Biochemist: The target is a META domain-containing protein from Cryptobacteroides: MKNLIRTAAAALVLLFSSCAGNVDLNGKWEIVSVGGETVEATETNPYLEFNTADGKVHGHTGCNLMNGKFTLDGKKLSFSNMATTMMAGPDMDLERSVLDAINSTASVKKASKDMVEVFDADGNQLMELRKK

The starting minibinder is: NEDAEILLRIMKDYYEEYGGSPPSDYMQEKLKEMGLDPELPRKINIDEEEFRRVMDEAKRELEEEEQQ

Folding the sequences together gives this model.
Amino acid sequence: MKNLIRTAAAALVLLFSSCAGNVDLNGKWEIVSVGGETVEATETNPYLEFNTADGKVHGHTGCNLMNGKFTLDGKKLSFSNMATTMMAGPDMDLERSVLDAINSTASVKKASKDMVEVFDADGNQLMELRKK
Amino acid sequence: NEDAEILLRIMKDYYEEYGGSPPSDYMQEKLKEMGLDPELPRKINIDEEEFRRVMDEAKRELEEEEQQ
Repeated sequence: MKNLIRTAAAALVLLFSSCAGNVDLNGKWEIVSVGGETVEATETNPYLEFNTADGKVHGHTGCNLMNGKFTLDGKKLSFSNMATTMMAGPDMDLERSVLDAINSTASVKKASKDMVEVFDADGNQLMELRKK
Repeated sequence: NEDAEILLRIMKDYYEEYGGSPPSDYMQEKLKEMGLDPELPRKINIDEEEFRRVMDEAKRELEEEEQQ
């Protein structure tokens, strides 16, 4: 009565990471929310512009210009080698939020035809981007 | 425009070596060494197309070093 037969339940988890609905980041995207706060429309809205052919990104924080590189592998998004100008601007808190979000970026998900959501490594939403 | 060119040169040189923007202390010290206002970056509007061109060149130079 001591022999407990252990059945090794091999749970075969078929992870279909199929890229049937690949996120296409190419082009210009307005940053419409960051850090859970909606970005109010102004004359100079923060944006990111991706060139998926060469892995280059540029944009604007709302205060300063940005330029750097990105990689996108499926949903895995990463920024690198980002440089900014150092001008004083009207909303430096927004700039800091944008830069913090870029620095924490780990993934992206399509939310709708013209919207993507950007997440950190823990799955917390960092930004929403709208295609222009 | 001459001030913008000075700032862009410092940024380009730093990026080619380190792959990012100079810290504010680094930029201030460089400007002081040149006899310039350490607060210059906060006052000078840099043209978007020129910034992109300069930093894209710096990216190419950084990438070439990494391949060696």

Structural biologist: All structures and binding effects here are computed, and would need experiments to confirm them.

Biochemist: Does P41R+I46W+F51L leave binding intact?

Structural biologist: No, predicted binding is badly impaired. Originally, the binder's loop residues Pro41 and Ile46 rest on target Met86 and Thr85 respectively, while Phe51 in helix 3 covers target Leu65 to Asn67 and Ala83 to Thr85. The mutant has no reliable pose. Shrinking that aromatic ring may be costly, but the three mutations can't be separated.

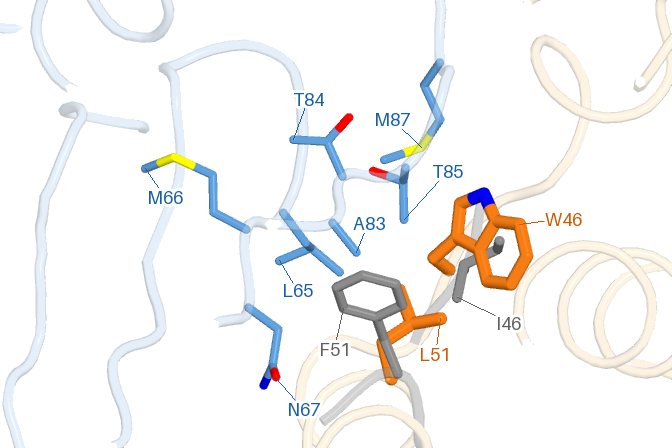
F51L and I46W near target Leu65, Asn67 and Thr85, with old side chains gray, new ones orange and target residues blue. Here and below, any dashes link polar atoms that lie close in one sampled model; the description keeps to bonds found in a majority of the models.

Biochemist: Does R52N help or hurt?

Structural biologist: Neither, by prediction, so the starting sequence remains the working design. Arg52 in helix 3 lies against target His58 and hydrogen-bonds to it. Asparagine keeps the packing and bonds to target Asn67 instead, plausibly an even trade.

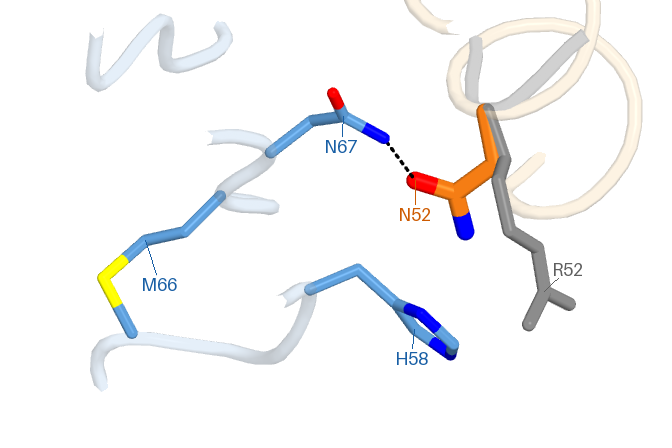
R52N beside target His58, Met66 and Asn67.

Biochemist: Does the I44A+R52K+L62A mutant hold on to the target more tightly?

Structural biologist: Seemingly not; its predicted grip loosens greatly, leaving no dependable pose. Binder Ile44 and Leu62 only graze target Met87 and Asn81, so their contacts explain little. The alanines might weaken the binder's own fold, or lysine might suit target His58 poorly.

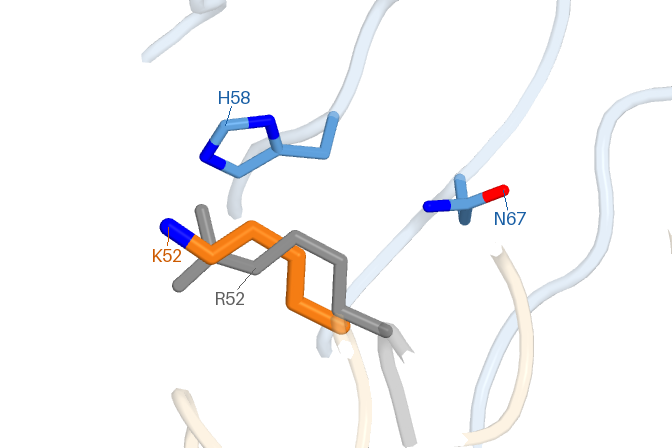
R52K beside target His58 and Asn67.

Biochemist: Would M55A help or hurt the interaction with the target?

Structural biologist: Hurt, and severely, the prediction says. Met55 in helix 3 leans on target Asn67, and with alanine the binder can't be placed with confidence. The long nonpolar side chain probably fills space that a methyl group cannot.

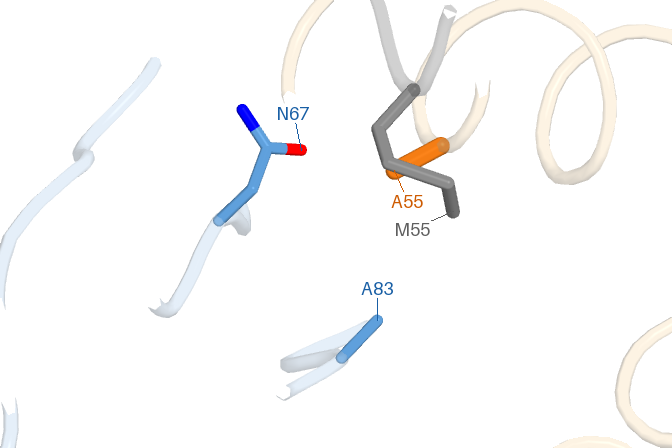
M55A near target Asn67 and Ala83.

Biochemist: How's binding affected by G19Q+S21L?

Structural biologist: Very negatively, as modelled. In the binder's first loop, the Gly19 backbone hydrogen-bonds to target Asn81, and Ser21 bonds to the backbone of target Thr84. The mutant's placement is uncertain, but leucine lacks serine's hydroxyl, and glutamine may resist a loop shape that glycine allows.

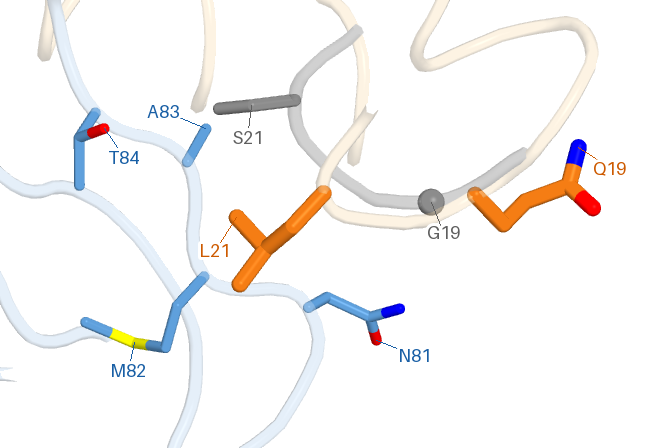
G19Q and S21L overlaid on the working design's pose, near target Asn81 and Thr84.

Biochemist: Does G20I+R52N improve binding to the target?

Structural biologist: Yes, predicted binding improves, and this becomes the working design. Binder Asn52 again touches target His58 and bonds to Asn67, while Ile20, like the glycine it replaces, only brushes target Met82. Binder Met55, Lys59 and Glu63 gain packing against target Ala83, Lys56 and Lys69 respectively. Since R52N alone is neutral, G20I appears to make the difference, perhaps by stiffening its loop.

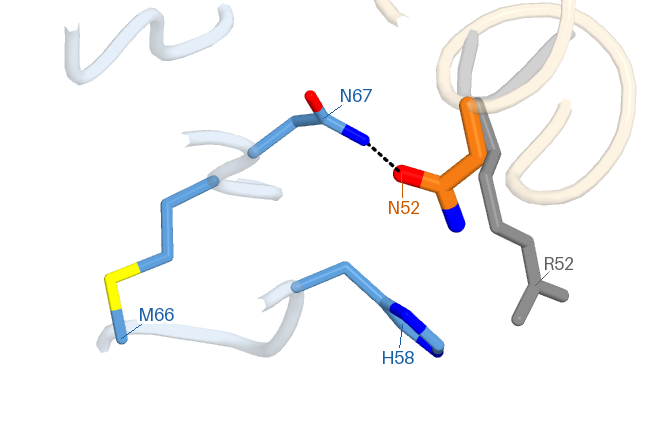
R52N with target His58, Met66 and Asn67.

Biochemist: Does G19L+S21L+K59F leave binding intact?

Structural biologist: No, computed binding falls sharply, and no clear pose emerges. The same two hydrogen-bonding loop positions change, along with Lys59 in helix 3, which bonds to target Asn67 and the Gly68 backbone. A phenylalanine side chain can't make those bonds, though the loop mutations could account for the loss by themselves.

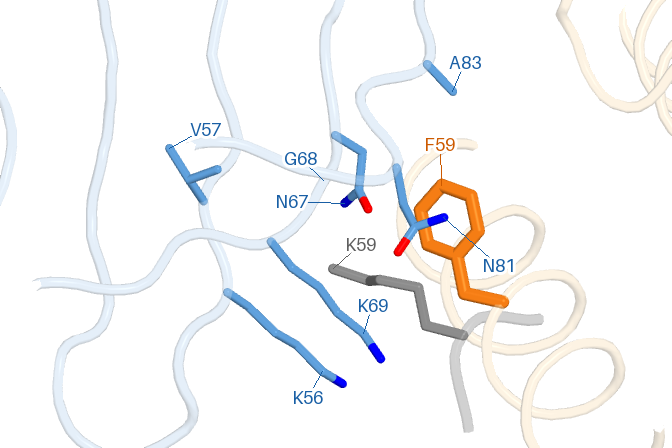
K59F among target Lys56, Asn67, Gly68 and Lys69.

Biochemist: Does P41V help or hurt?

Structural biologist: It hurts predicted binding. Valine sits against target Met86 as proline does, while binder Glu63 loses its packing with target Lys69. The local contacts don't explain the decline.

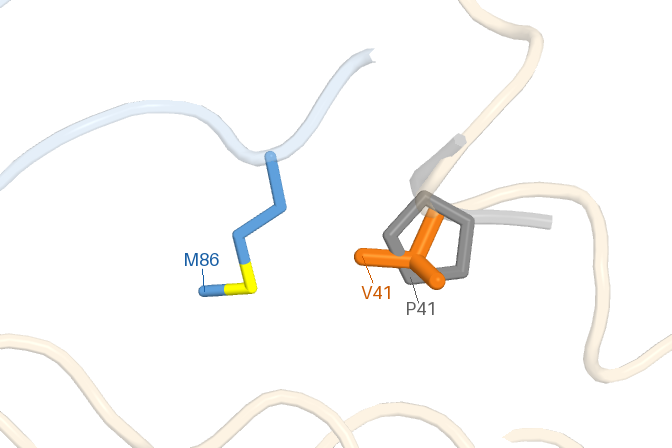
P41V beside target Met86.

Biochemist: Does the E48Q mutant hold on more tightly?

Structural biologist: Seemingly not; its modelled grip is far looser. Glu48 in helix 3 hydrogen-bonds to target Tyr47 and touches Leu65. Glutamine keeps both contacts and also reaches target His58. Some packing appears elsewhere, but binder Tyr15 and Gly19 lose their hydrogen bonds to target Asn81. Removing the charge may subtly change how the binder sits.

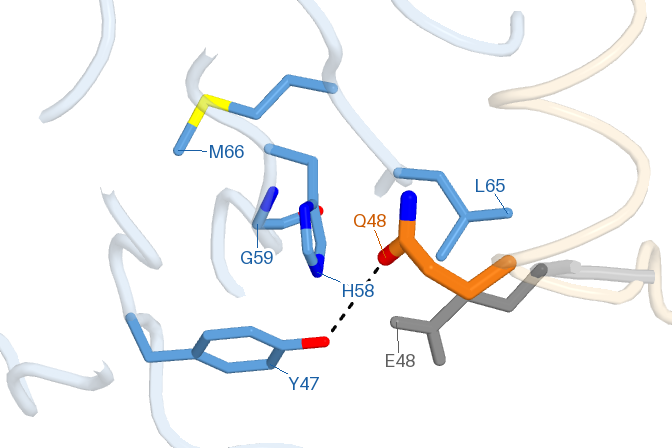
E48Q near target Tyr47, His58 and Leu65.

Biochemist: Would M11Y help or hurt the interaction?

Structural biologist: Help, according to the prediction, so it joins the working design. Met11 in helix 1 hardly reaches target Thr84 and Thr85. Tyrosine lies against target Thr85 and Met86 and hydrogen-bonds to the Met86 backbone. A ring tipped with a hydroxyl seems well suited to this loop, which offers both a packing surface and a free backbone group.

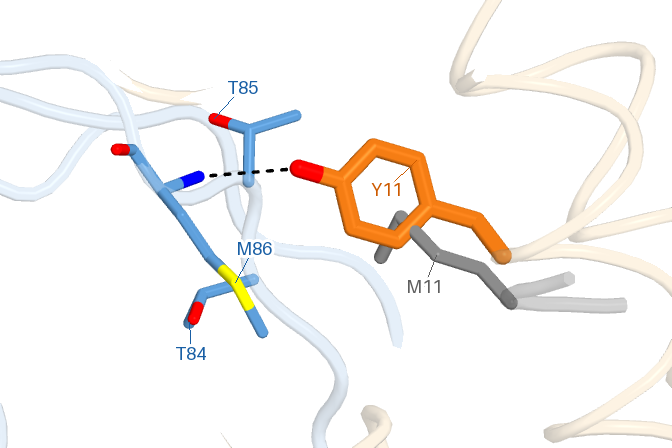
M11Y beside target Thr84, Thr85 and Met86.

Biochemist: How's binding affected by P41V+K43R+K59A?

Structural biologist: Positively, as computed, and all three enter the working design. Binder Val41 still meets target Met86, and Arg43 just skims Met87, where lysine has no steady contact. Ala59 gives up the contacts with target Lys56 and Asn67 to Lys69, but binder Asn52 and Asp56 gain hydrogen bonds to target His58. Removing a positive charge near two target lysines may help. No mutation can be singled out, though P41V alone is unfavorable in the earlier background.

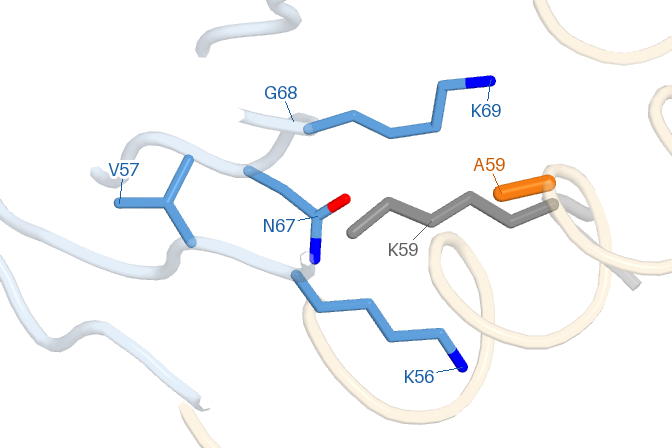
K59A among target Lys56, Asn67, Gly68 and Lys69.

Biochemist: Does Y15W+R42K+N52K improve binding?

Structural biologist: No, predicted binding is much worse. In helix 1, Trp15 still covers target Asn81 and Ala83 but loses tyrosine's hydrogen bond to the Asn81 backbone. Binder Lys42 preserves the backbone pairing with target Ala88. Binder Lys52 swaps hydrogen bonds to target His58 and Asn67 for a salt bridge with target Glu49. The lost bonds at either position could be responsible.

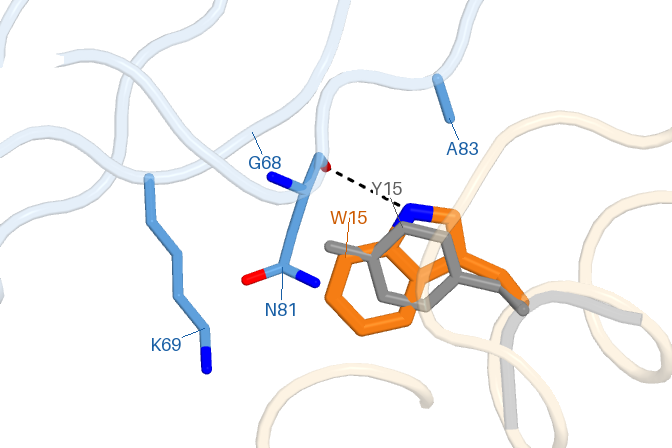
Y15W near target Asn81 and Ala83.

Biochemist: Does Y11L+E48Q leave binding intact?

Structural biologist: No, it is expected to impair binding heavily, and the pose is unresolved. Leucine can't reproduce binder Tyr11's hydrogen bond to the target Met86 backbone, and E48Q, facing target Tyr47, is already damaging alone. Both probably contribute.

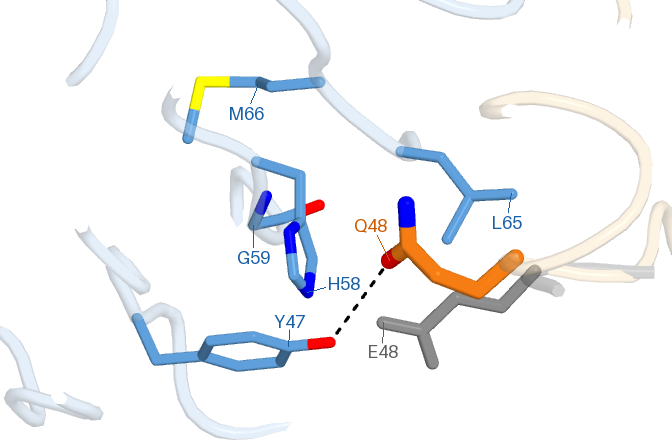
E48Q with target Tyr47, His58 and Leu65.

Biochemist: Does E48A+F51L help or hurt?

Structural biologist: It hurts greatly in the prediction, which gives no trustworthy pose. Both original helix 3 residues touch target Leu65. Alanine removes the group that bonds to target Tyr47, and leucine presumably can't span from that strand to target Thr84 and Thr85 as phenylalanine does. Their shares of the loss are unknown.

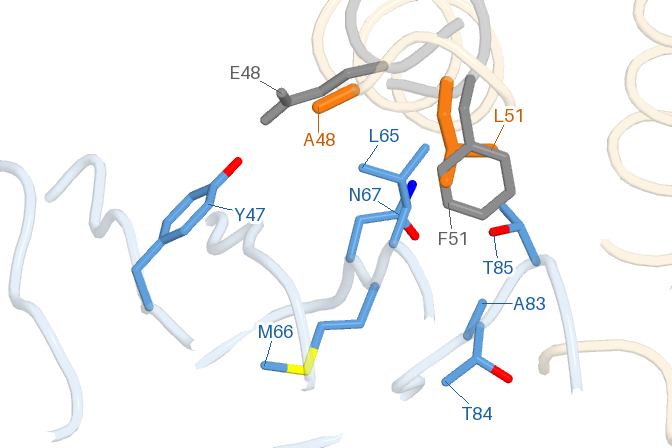
E48A and F51L near target Tyr47, Leu65, Asn67 and Thr85.

Biochemist: Does the S21K mutant hold on more tightly?

Structural biologist: Seemingly not; its computed grip weakens a great deal. Both residues touch target Ala83, but serine bonds to the backbone of target Thr84, whereas lysine bonds to that residue's side chain. The short serine may be needed to hold the two loops close together.

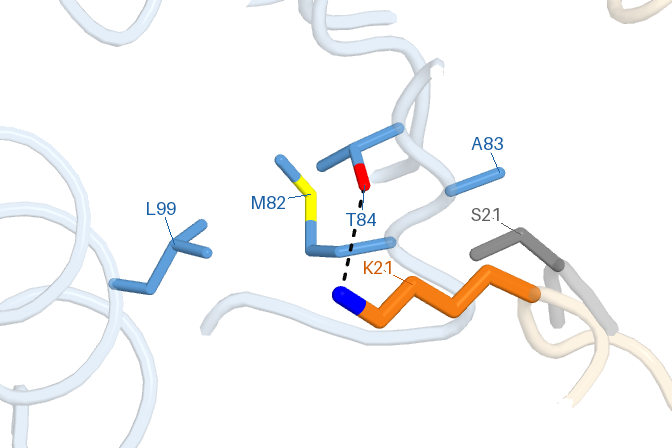
S21K beside target Met82, Ala83 and Thr84.

Biochemist: Would S21Y+D56R help or hurt the interaction?

Structural biologist: Hurt, by a wide predicted margin, with no convincing placement. Tyrosine may crowd binder Ser21's spot beside target Thr84. Asp56 in helix 3 bonds to target His58 and Asn67 and touches target Lys56, which could repel arginine. Either change might suffice.

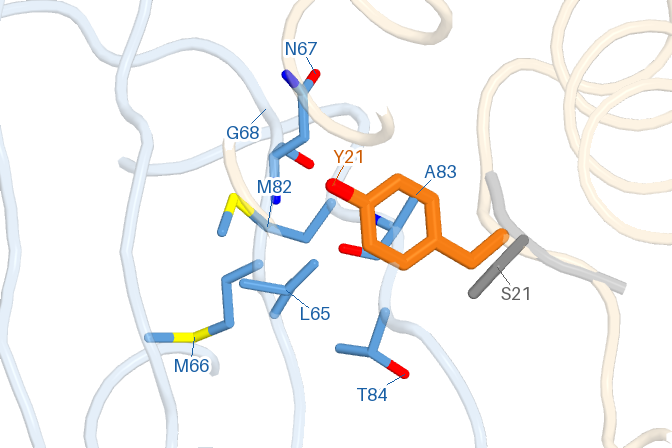
S21Y overlaid on the working design's pose, near target Met82, Ala83 and Thr84.

Biochemist: How's binding affected by I46N?

Structural biologist: Very negatively, in the model. The binder's loop residue Ile46 rests on target Thr85, whereas asparagine finds no lasting contact and the binder shifts. Binder Tyr11 moves from target Thr85 and Met86 to Ala83 and Thr84, and binder Tyr15 loses its bond to the target Asn81 backbone. This nonpolar contact apparently helps keep the interface aligned.

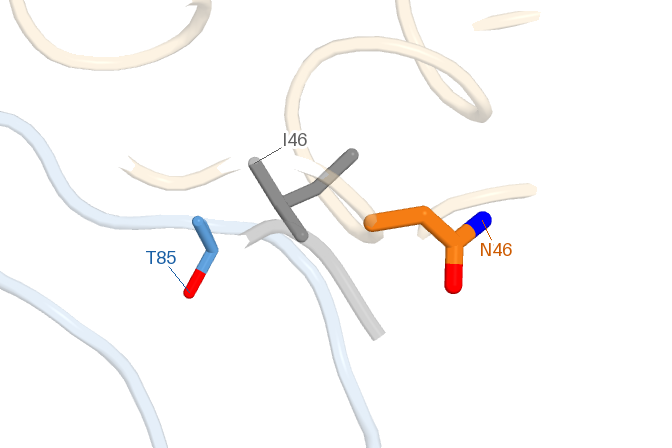
I46N beside target Thr85.

Biochemist: Which design comes out best overall?

Structural biologist: The one carrying M11Y+G20I+P41V+K43R+R52N+K59A. It is predicted to bind far better than the start, with a confidently modelled interface. Its sequence is: NEDAEILLRIYKDYYEEYGISPPSDYMQEKLKEMGLDPELVRRINIDEEEFNRVMDEAARELEEEEQQ

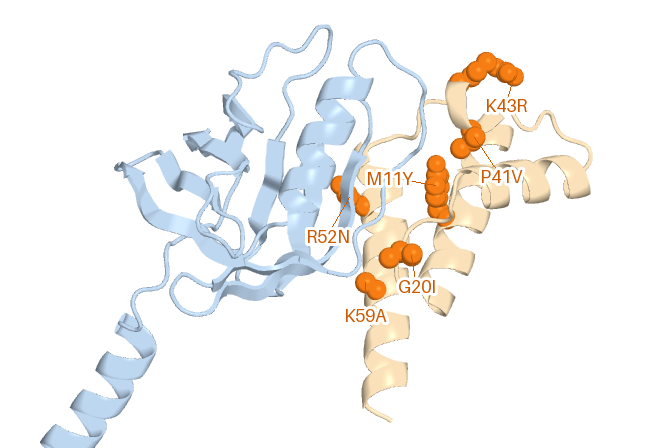
The whole final complex, with the target pale blue, the binder pale orange and side chains that differ from the start as orange spheres.

Biochemist: So what does this target want from a binder?

Structural biologist: The predictions favor hydrogen bonds along the target loop from Asn81 to Ala88, especially to its backbone. On the binder, that means tyrosines at 11 and 15, a small serine at 21, and the backbones of Gly19 and Arg42. They also favor nonpolar packing: Pro22 and Val41 on target Met86, Ile46 on target Thr85, Met55 on target Asn67, and Phe51 bridging the target's loop and strand. Along the strands, they favor binder Glu48 facing target Tyr47, and short polar Asn52 and Asp56 facing target His58 and Asn67. Binder position 59 can do without its contacts.

Single mutations argue most clearly against lysine at binder position 21, a polar asparagine at 46, neutralizing Glu48 or truncating Met55. The case for keeping Tyr15, Gly19, Phe51 and Asp56 is less certain, because they change only alongside other residues.